Our starting design is a nanobody set against a bacterial DUF4143 domain-containing protein. Every structure and every effect on binding here is computed, not measured.

The target sequence: MGHGILKALQPHLKPGASWEDFCLAQILSICGNRDAYFWGTHSGAELDLLLSHNGRRLGVEFKFTDRPATTKSMRVVQQDLMLDHLYVVHPGEHTFALDTAITAVTLQQLTAILLATN

The starting nanobody: QVQLVESGGGLVQAGGSLKVSCAASGRTFSIVAMAWFRQAPGKEREFVSGIIFPDATYYADSVKGRFTISRDNTKNTVSLQMDSLKPEDTAVYYCAAAVELSGTDFSESEFAYWGQGTQVTVSS

Structure prediction before any mutation:
């Protein structure tokens, strides 16, 4: 009942977009935008991108820090959307685990993951 | 903080199949990738196959189409199914785990944790 509202992403991306918009465009160029959504709850839990890719429910968050950490919102989102994995994209140089099934990733590593054969 | 134990090695005839497995224990939530490397006598250790969690798979050209890597999340186990085995596949197979990746390749320097290896011998 208060789990969230699924919102389709806006289909346009413009020149001069933010770092987050650039990352989103790269991800959607690989996955397509047909099954890509923003999600949020009235209590303020949000997910920047929910997508289906190769039969997996994946969440993507964008954090403009090289020291991302897990948040309560991420754990709520992970459970409520039954994510197979949550990626936290950051501008730092390394990919590492934040928690079970939550990974801090570089954009380059995430694109390589999405292009891999299952 | 992570321990890796390989199993499933053995002797098999050319053209046969074998499955090796790697069980991870300890701080397994920190693992972002696991891989198989192999070392034949007198040769340098080489990449065979890897998986970036949860399921992005990669293969060396020499094994592509013959080997299949898979992961069992509930058991923290990664397995390598090896089909159409050839004598040149004879080696000690090592399981390795990475807790931090700085690139997108599977260089040995990315992997902080290693098992002790399991022998695979393919007779002609």
């Amino acid at each position: 009942m208060g789990h969230g509202i699924l919102k389709a992403l806006q289909p346009h991306l413009k020149p001069g977009a933010s770092w987050e918009d650039f990352c989103l465009a790269q991800i959607l160029s690989i996955c397509g935008n047909r099954d890509a959504y923003f999600w949020g709850t009235h209590s303020g839990a949000e997910l920047d991108l929910l997508l289906s890719h190769n039969g997996r429910r994946l969440g993507v968050e964008f954090k403009f820090t090289d020291r991302p950490a897990t948040t309560k919102s991420m754990r709520v989102v992970q459970q409520d959307l039954m994510l197979d994995h949550l990626y936290v994209v950051h501008p730092g140089e390394h990919t590492f685990a934040l928690d079970t099934a939550i990974t801090a990733v570089t954009l380059q590593q995430l694109t390589a993951i999405l292009l891999a054969t299952n | 903080q992570v321990q890796l134990v390989e199993s499933g090695g053995g002797l098999v005839q050319a053209g046969g199949s074998l499955k090796v497995s790697c069980a991870a224990s300890g701080r397994t939530f920190s693992i972002v990738a696991m891989a198989w490397f192999r070392q034949a006598p007198g040769k340098e250790r080489e990449f065979v196959s890897g998986i970036i969690f949860p399921d992005a798979t990669y293969y060396a050209d020499s094994v592509k189409g013959r080997f299949t890597i898979s992961r069992d999340n509930t058991k923290n186990t990664v397995s390598l199914q090896m089909d159409s085995l050839k004598p040149e596949d004879t080696a000690v197979y090592y399981c390795a785990a990475a807790v931090e990746l700085s690139g997108t390749d599977f260089s040995e320097s990315e992997f902080a944790y290693w098992g002790q290896g399991t022998q695979v011998t393919v007779s002609s």

Numbering runs sequentially along each chain, not by an antibody scheme.

All three binding loops take part. In CDR1, Phe29 and Val32 rest on the target's strand at Phe96, Ala97 and Asp99. In CDR2, Asp55 forms a salt bridge with target Arg56, Pro54 meets His85, and Ile52, Ala56 and Tyr58 lie against the helix around Ile113. In CDR3, Glu100 hydrogen-bonds to target His94, Leu101 pairs backbone to backbone with Thr95, and Thr104 leans on the helix. This design is our first baseline.

## Positions 55 and 56

We swap Asp55 to Thr and Ala56 to Ile, and the modelled interface deteriorates sharply. The variant cannot be placed reliably. Threonine lacks the charge for target Arg56, and isoleucine adds bulk where alanine met target Ile113; either could be responsible. The baseline stays.

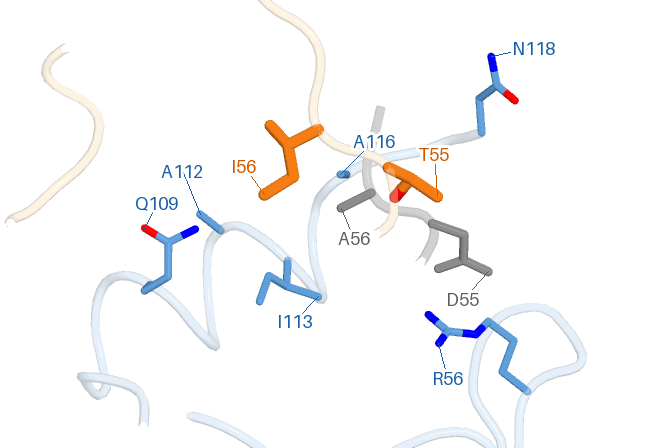
Asp55 to Thr and Ala56 to Ile near target Arg56 and Ile113, with old side chains gray, new ones orange and target residues blue. Each close-up shows one of several predicted models, with close polar atoms joined by dashes; the text goes by what most predictions agree on, which may be fewer bonds.

## Positions 30 and 32

With Ser30 to Gly and Val32 to Leu, predicted affinity rises. Position 30 only grazes target Ala97, before and after. The longer leucine shifts from target Phe96 and Ala97 to Thr95 and Phe96, while the binder's Gly103 gains a backbone hydrogen bond to Gln109. A better fit along the strand is plausible, though neither swap is tested alone. Both enter the baseline.

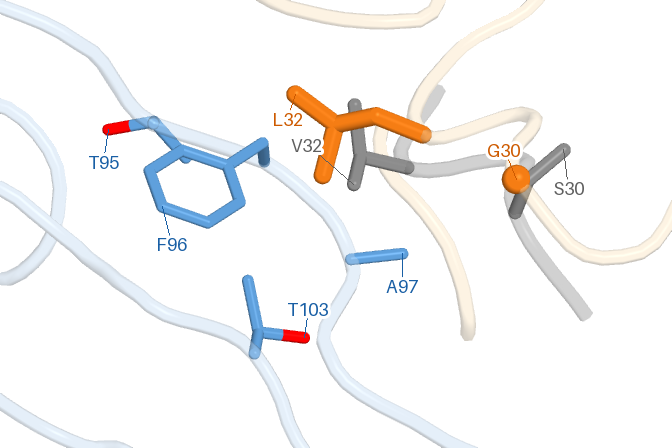
Ser30 to Gly and Val32 to Leu beside target Thr95, Phe96 and Ala97.

## Positions 32 and 100

Leu32 to Ile with Glu100 to Lys leaves predicted binding about level. Isoleucine adds target Ala97 to leucine's contacts. Lysine settles against target His94, which glutamate only brushes in this baseline, and the binder's Ser102 hydrogen-bonds to that histidine. The extra contacts bring no net benefit, so neither swap is kept.

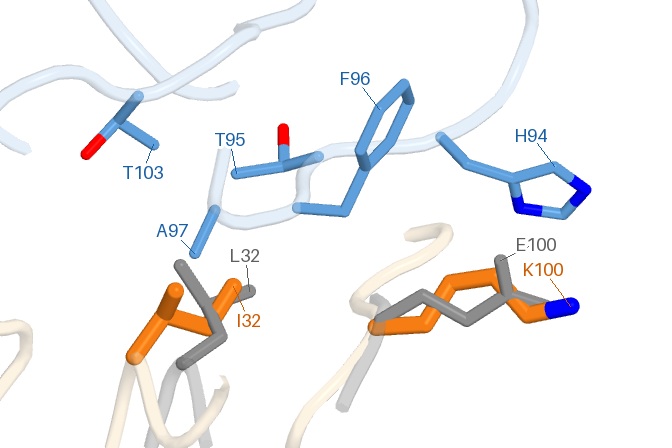
Leu32 to Ile and Glu100 to Lys along the target's His94 to Ala97 stretch.

## Positions 53 and 56

Next come Phe53 to Leu and Ala56 to Tyr, and the variant is predicted to bind better. Phenylalanine had no stable contact; with leucine, the backbone hydrogen-bonds to target Tyr87. Alanine reached only target Ile113, whereas tyrosine also lies against Arg56 and His53 and hydrogen-bonds to the latter. A ring with a polar tip seems suited to this mixed surface, although the swaps share the credit. We carry both forward, despite the binder's Leu32 slipping off Phe96.

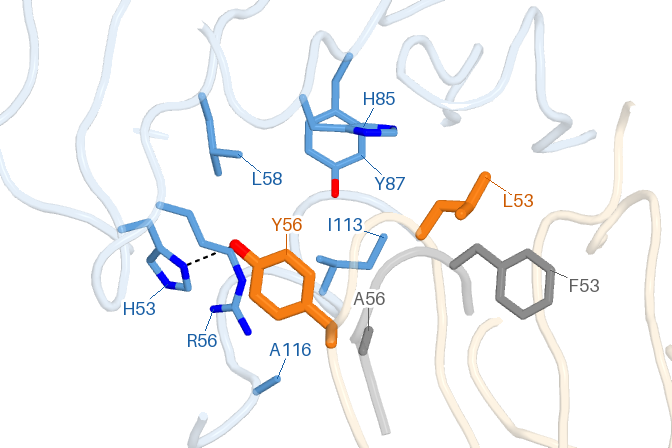
Phe53 to Leu and Ala56 to Tyr among target His53, Arg56, Tyr87 and Ile113.

## Position 55

Asp55 to Trp, on its own, is inferior by the score. The large ring spreads over target Arg56, Leu58, Asp84 and His85, but the salt bridge is gone. The binder's Leu53 also loses target Tyr87, and its Tyr56 loses target His53. Broader packing apparently cannot replace these specific pairings, and aspartate stays.

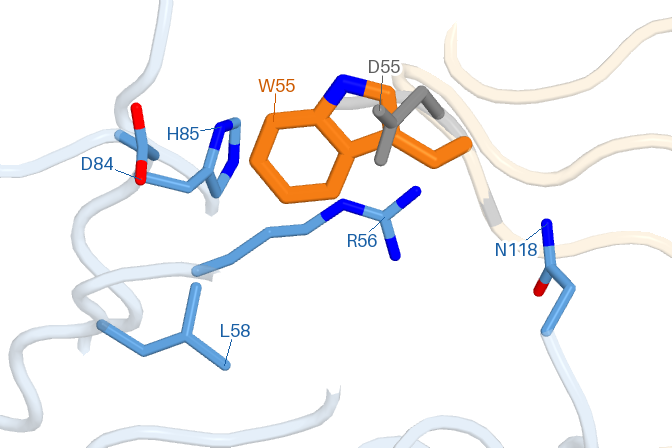
Asp55 to Trp by target Arg56, Leu58, Asp84 and His85.

## Positions 103 and 104

When we swap Gly103 to Arg and Thr104 to Leu, predicted affinity falls steeply. Position 103 gives up its backbone hydrogen bond to target Gln109, though the binder's Ser102 picks one up. Leucine moves from threonine's place on target Gln108, Gln109 and Ala112 to Ala112 and Ile113. This turn may have little room for larger residues. We keep the baseline.

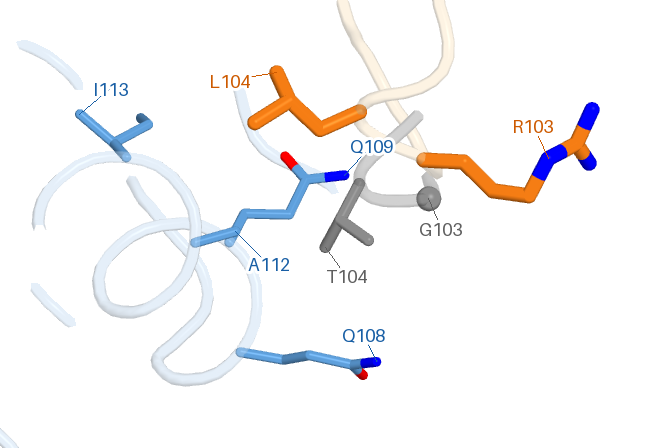
Gly103 to Arg and Thr104 to Leu facing target Gln108, Gln109, Ala112 and Ile113.

## Positions 101 and 103

Leu101 to Thr with Gly103 to Ala is predicted to bind worse. Threonine preserves the backbone pairing with target Thr95 and adds a hydrogen bond to Gln109, but alanine loses glycine's bond to that glutamine. Both replacements at 103 break this bond, suggesting the turn needs glycine's flexibility, though each comes with a second swap. Neither change stays.

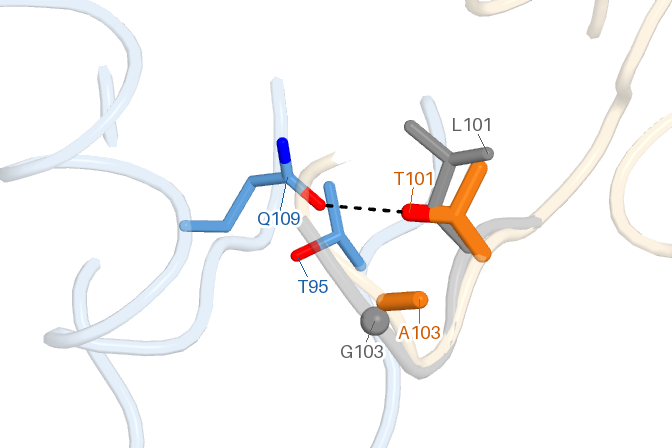
Leu101 to Thr and Gly103 to Ala near target Thr95 and Gln109.

## Position 53

With Leu53 to Pro alone, the modelled interface deteriorates badly. The backbone bond to target Tyr87 survives and proline adds packing on His85, so the contacts do not explain it. A second proline beside the binder's Pro54 may constrain the loop too much. Leucine remains.

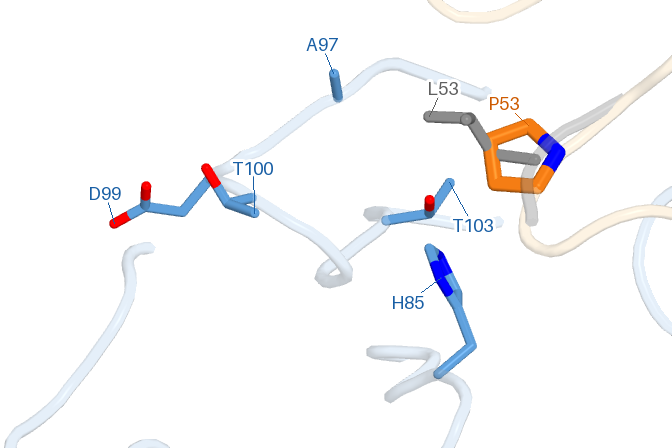
Leu53 to Pro with target His85 and Thr103 nearby.

## Positions 55 and 101

Asp55 to Asn and Leu101 to His together are far inferior by the score. No dependable binding arrangement emerges. Asparagine has aspartate's shape without the charge for target Arg56, while histidine puts a polar ring where the binder pairs with Thr95. We cannot separate their effects, and take neither.

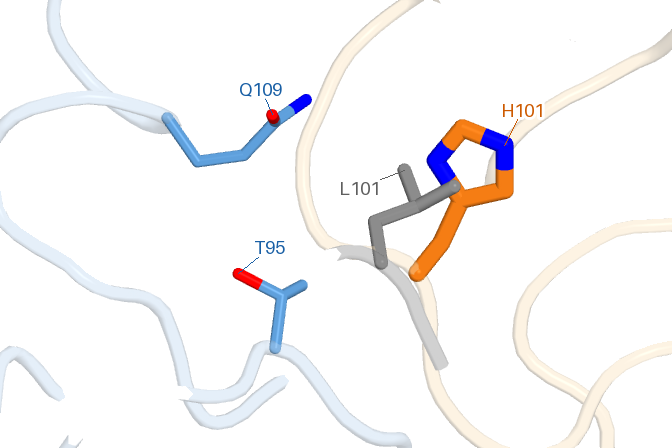
Leu101 to His near target Thr95 and Gln109.

## Positions 55 and 102

For Asp55 to Gly with Ser102 to Thr, predicted affinity falls a long way. The nanobody's placement is again uncertain. Serine only skimmed target Glu93 and His94, so losing the salt bridge to Arg56 is the likelier cause, though unproven. The baseline holds.

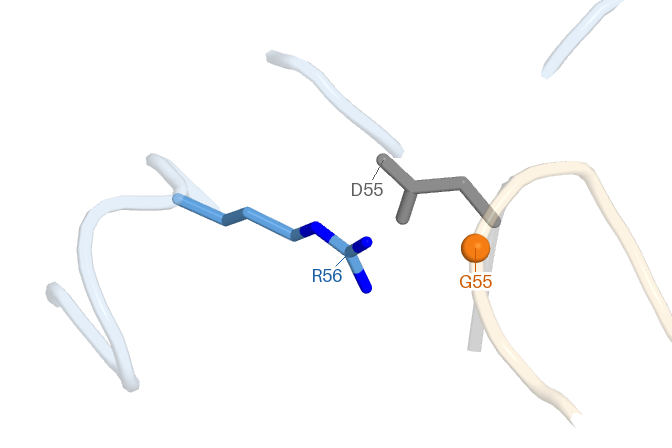
Asp55 to Gly beside target Arg56.

## Positions 53 and 54

We try Leu53 to Ile and Pro54 to His, and the variant is predicted to bind much worse. Histidine extends proline's contact with target His85 to Arg56 and Leu58, and takes over hydrogen bonding to Tyr87, on which isoleucine now packs. Meanwhile, the binder's Asp55 loses its salt bridge and its Tyr56 leaves target His53. The rearranged loop appears to trade away its more useful contacts, and we discard both swaps.

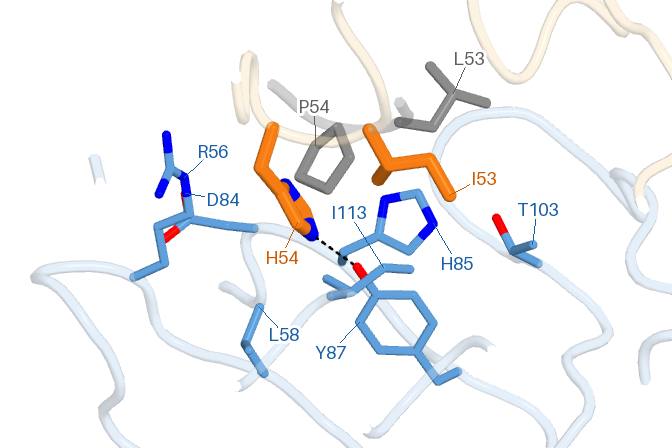
Leu53 to Ile and Pro54 to His near target Arg56, Leu58, His85 and Tyr87.

## Positions 56 and 104

Swapping Tyr56 to Arg and Thr104 to Phe makes the modelled interface deteriorate severely. There is no trustworthy pose to inspect. Arginine would bring positive charge close to the target's own Arg56, and phenylalanine may crowd the helix where threonine sat. The baseline is unchanged.

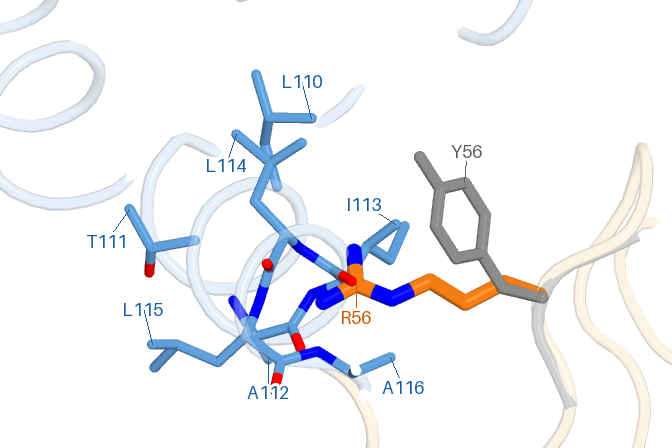
Tyr56 to Arg, laid onto the baseline's pose, near target Ala112, Ile113 and Ala116.

## Position 58

Tyr58 to Phe, a single swap, is superior by the score. Tyrosine touched target Ala116; without the hydroxyl, the ring also reaches Ala112 and Ile113. The binder's Asp55 and Thr57 gain contacts with target Asn118. A fully nonpolar ring probably sits more comfortably on this hydrophobic helix face, and it joins the baseline.

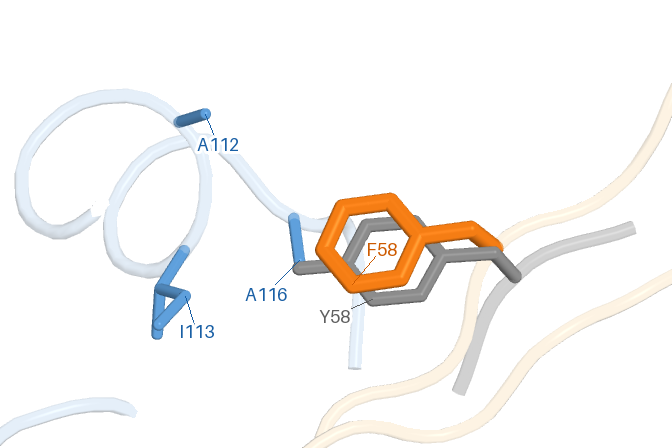
Tyr58 to Phe against target Ala112, Ile113 and Ala116.

## Positions 32 and 56

With Leu32 to Met and Tyr56 to Met, predicted affinity falls heavily. The model cannot settle on a placement. Leucine had rested on target Thr95, and tyrosine had spanned His53, Arg56, Ile113 and Ala116. Flexible methionine offers neither tyrosine's ring nor its hydroxyl, which may matter, but either swap could contribute. Both are dropped.

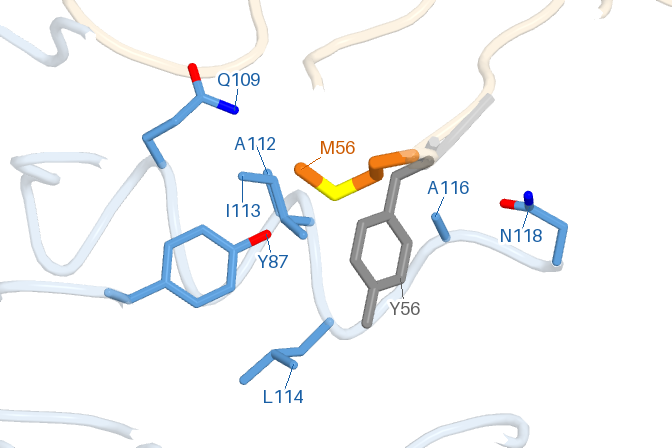
Tyr56 to Met, laid onto the baseline's pose, near target Tyr87, Ile113 and Ala116.

## Positions 32 and 105

We pair Leu32 to Ile with Asp105 to Leu, and the modelled interface improves. Isoleucine covers target Thr95, Phe96 and Ala97, where leucine met only Thr95. Aspartate had no lasting contact, but Leu105 nestles against target Ala112 and Ile113, while the binder's Phe58 lets go of Ala112. Covering both hydrophobic patches seems helpful, though neither swap is isolated. Both are adopted.

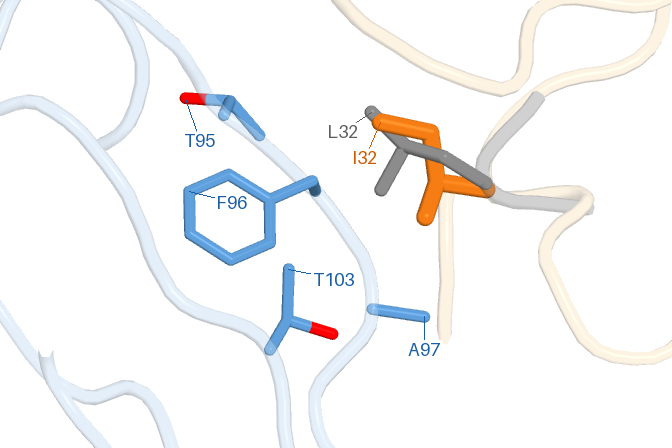
Leu32 to Ile over target Thr95, Phe96 and Ala97.

## What this target wants

This last variant is the best overall, predicted to bind far better than the start, with a confidently modelled interface. It carries Gly30, Ile32, Leu53, Tyr56, Phe58 and Leu105.

The final sequence: QVQLVESGGGLVQAGGSLKVSCAASGRTFGIIAMAWFRQAPGKEREFVSGIILPDYTFYADSVKGRFTISRDNTKNTVSLQMDSLKPEDTAVYYCAAAVELSGTLFSESEFAYWGQGTQVTVSS

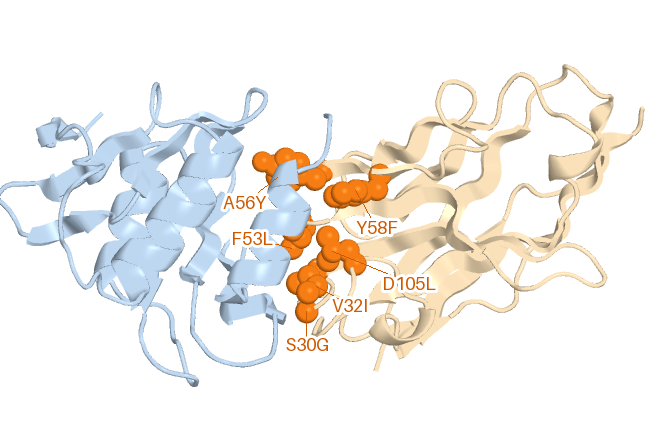
The final complex, with the target pale blue, the binder pale orange and side chains that differ from the start as orange spheres.

The predictions favor hydrophobic side chains on two patches: binder Ile32 on the Thr95 to Ala97 strand, and Ile52, Phe58 and Leu105 on the helix face of Ala112, Ile113 and Ala116. They favor a negative charge at binder position 55 for target Arg56, and tyrosine at 56 to reach target His53. Backbone hydrogen bonds complete the interface, from binder Leu53, Leu101 and Gly103 to target Tyr87, Thr95 and Gln109 respectively.

They argue against replacing Asp55 or putting proline at 53. With less certainty, since those swaps come in pairs, they also discourage changing Pro54 or Tyr56 and enlarging 103 or 104. Extra contacts do not pay in these models when they displace the salt bridge and the hydrogen bonds around it.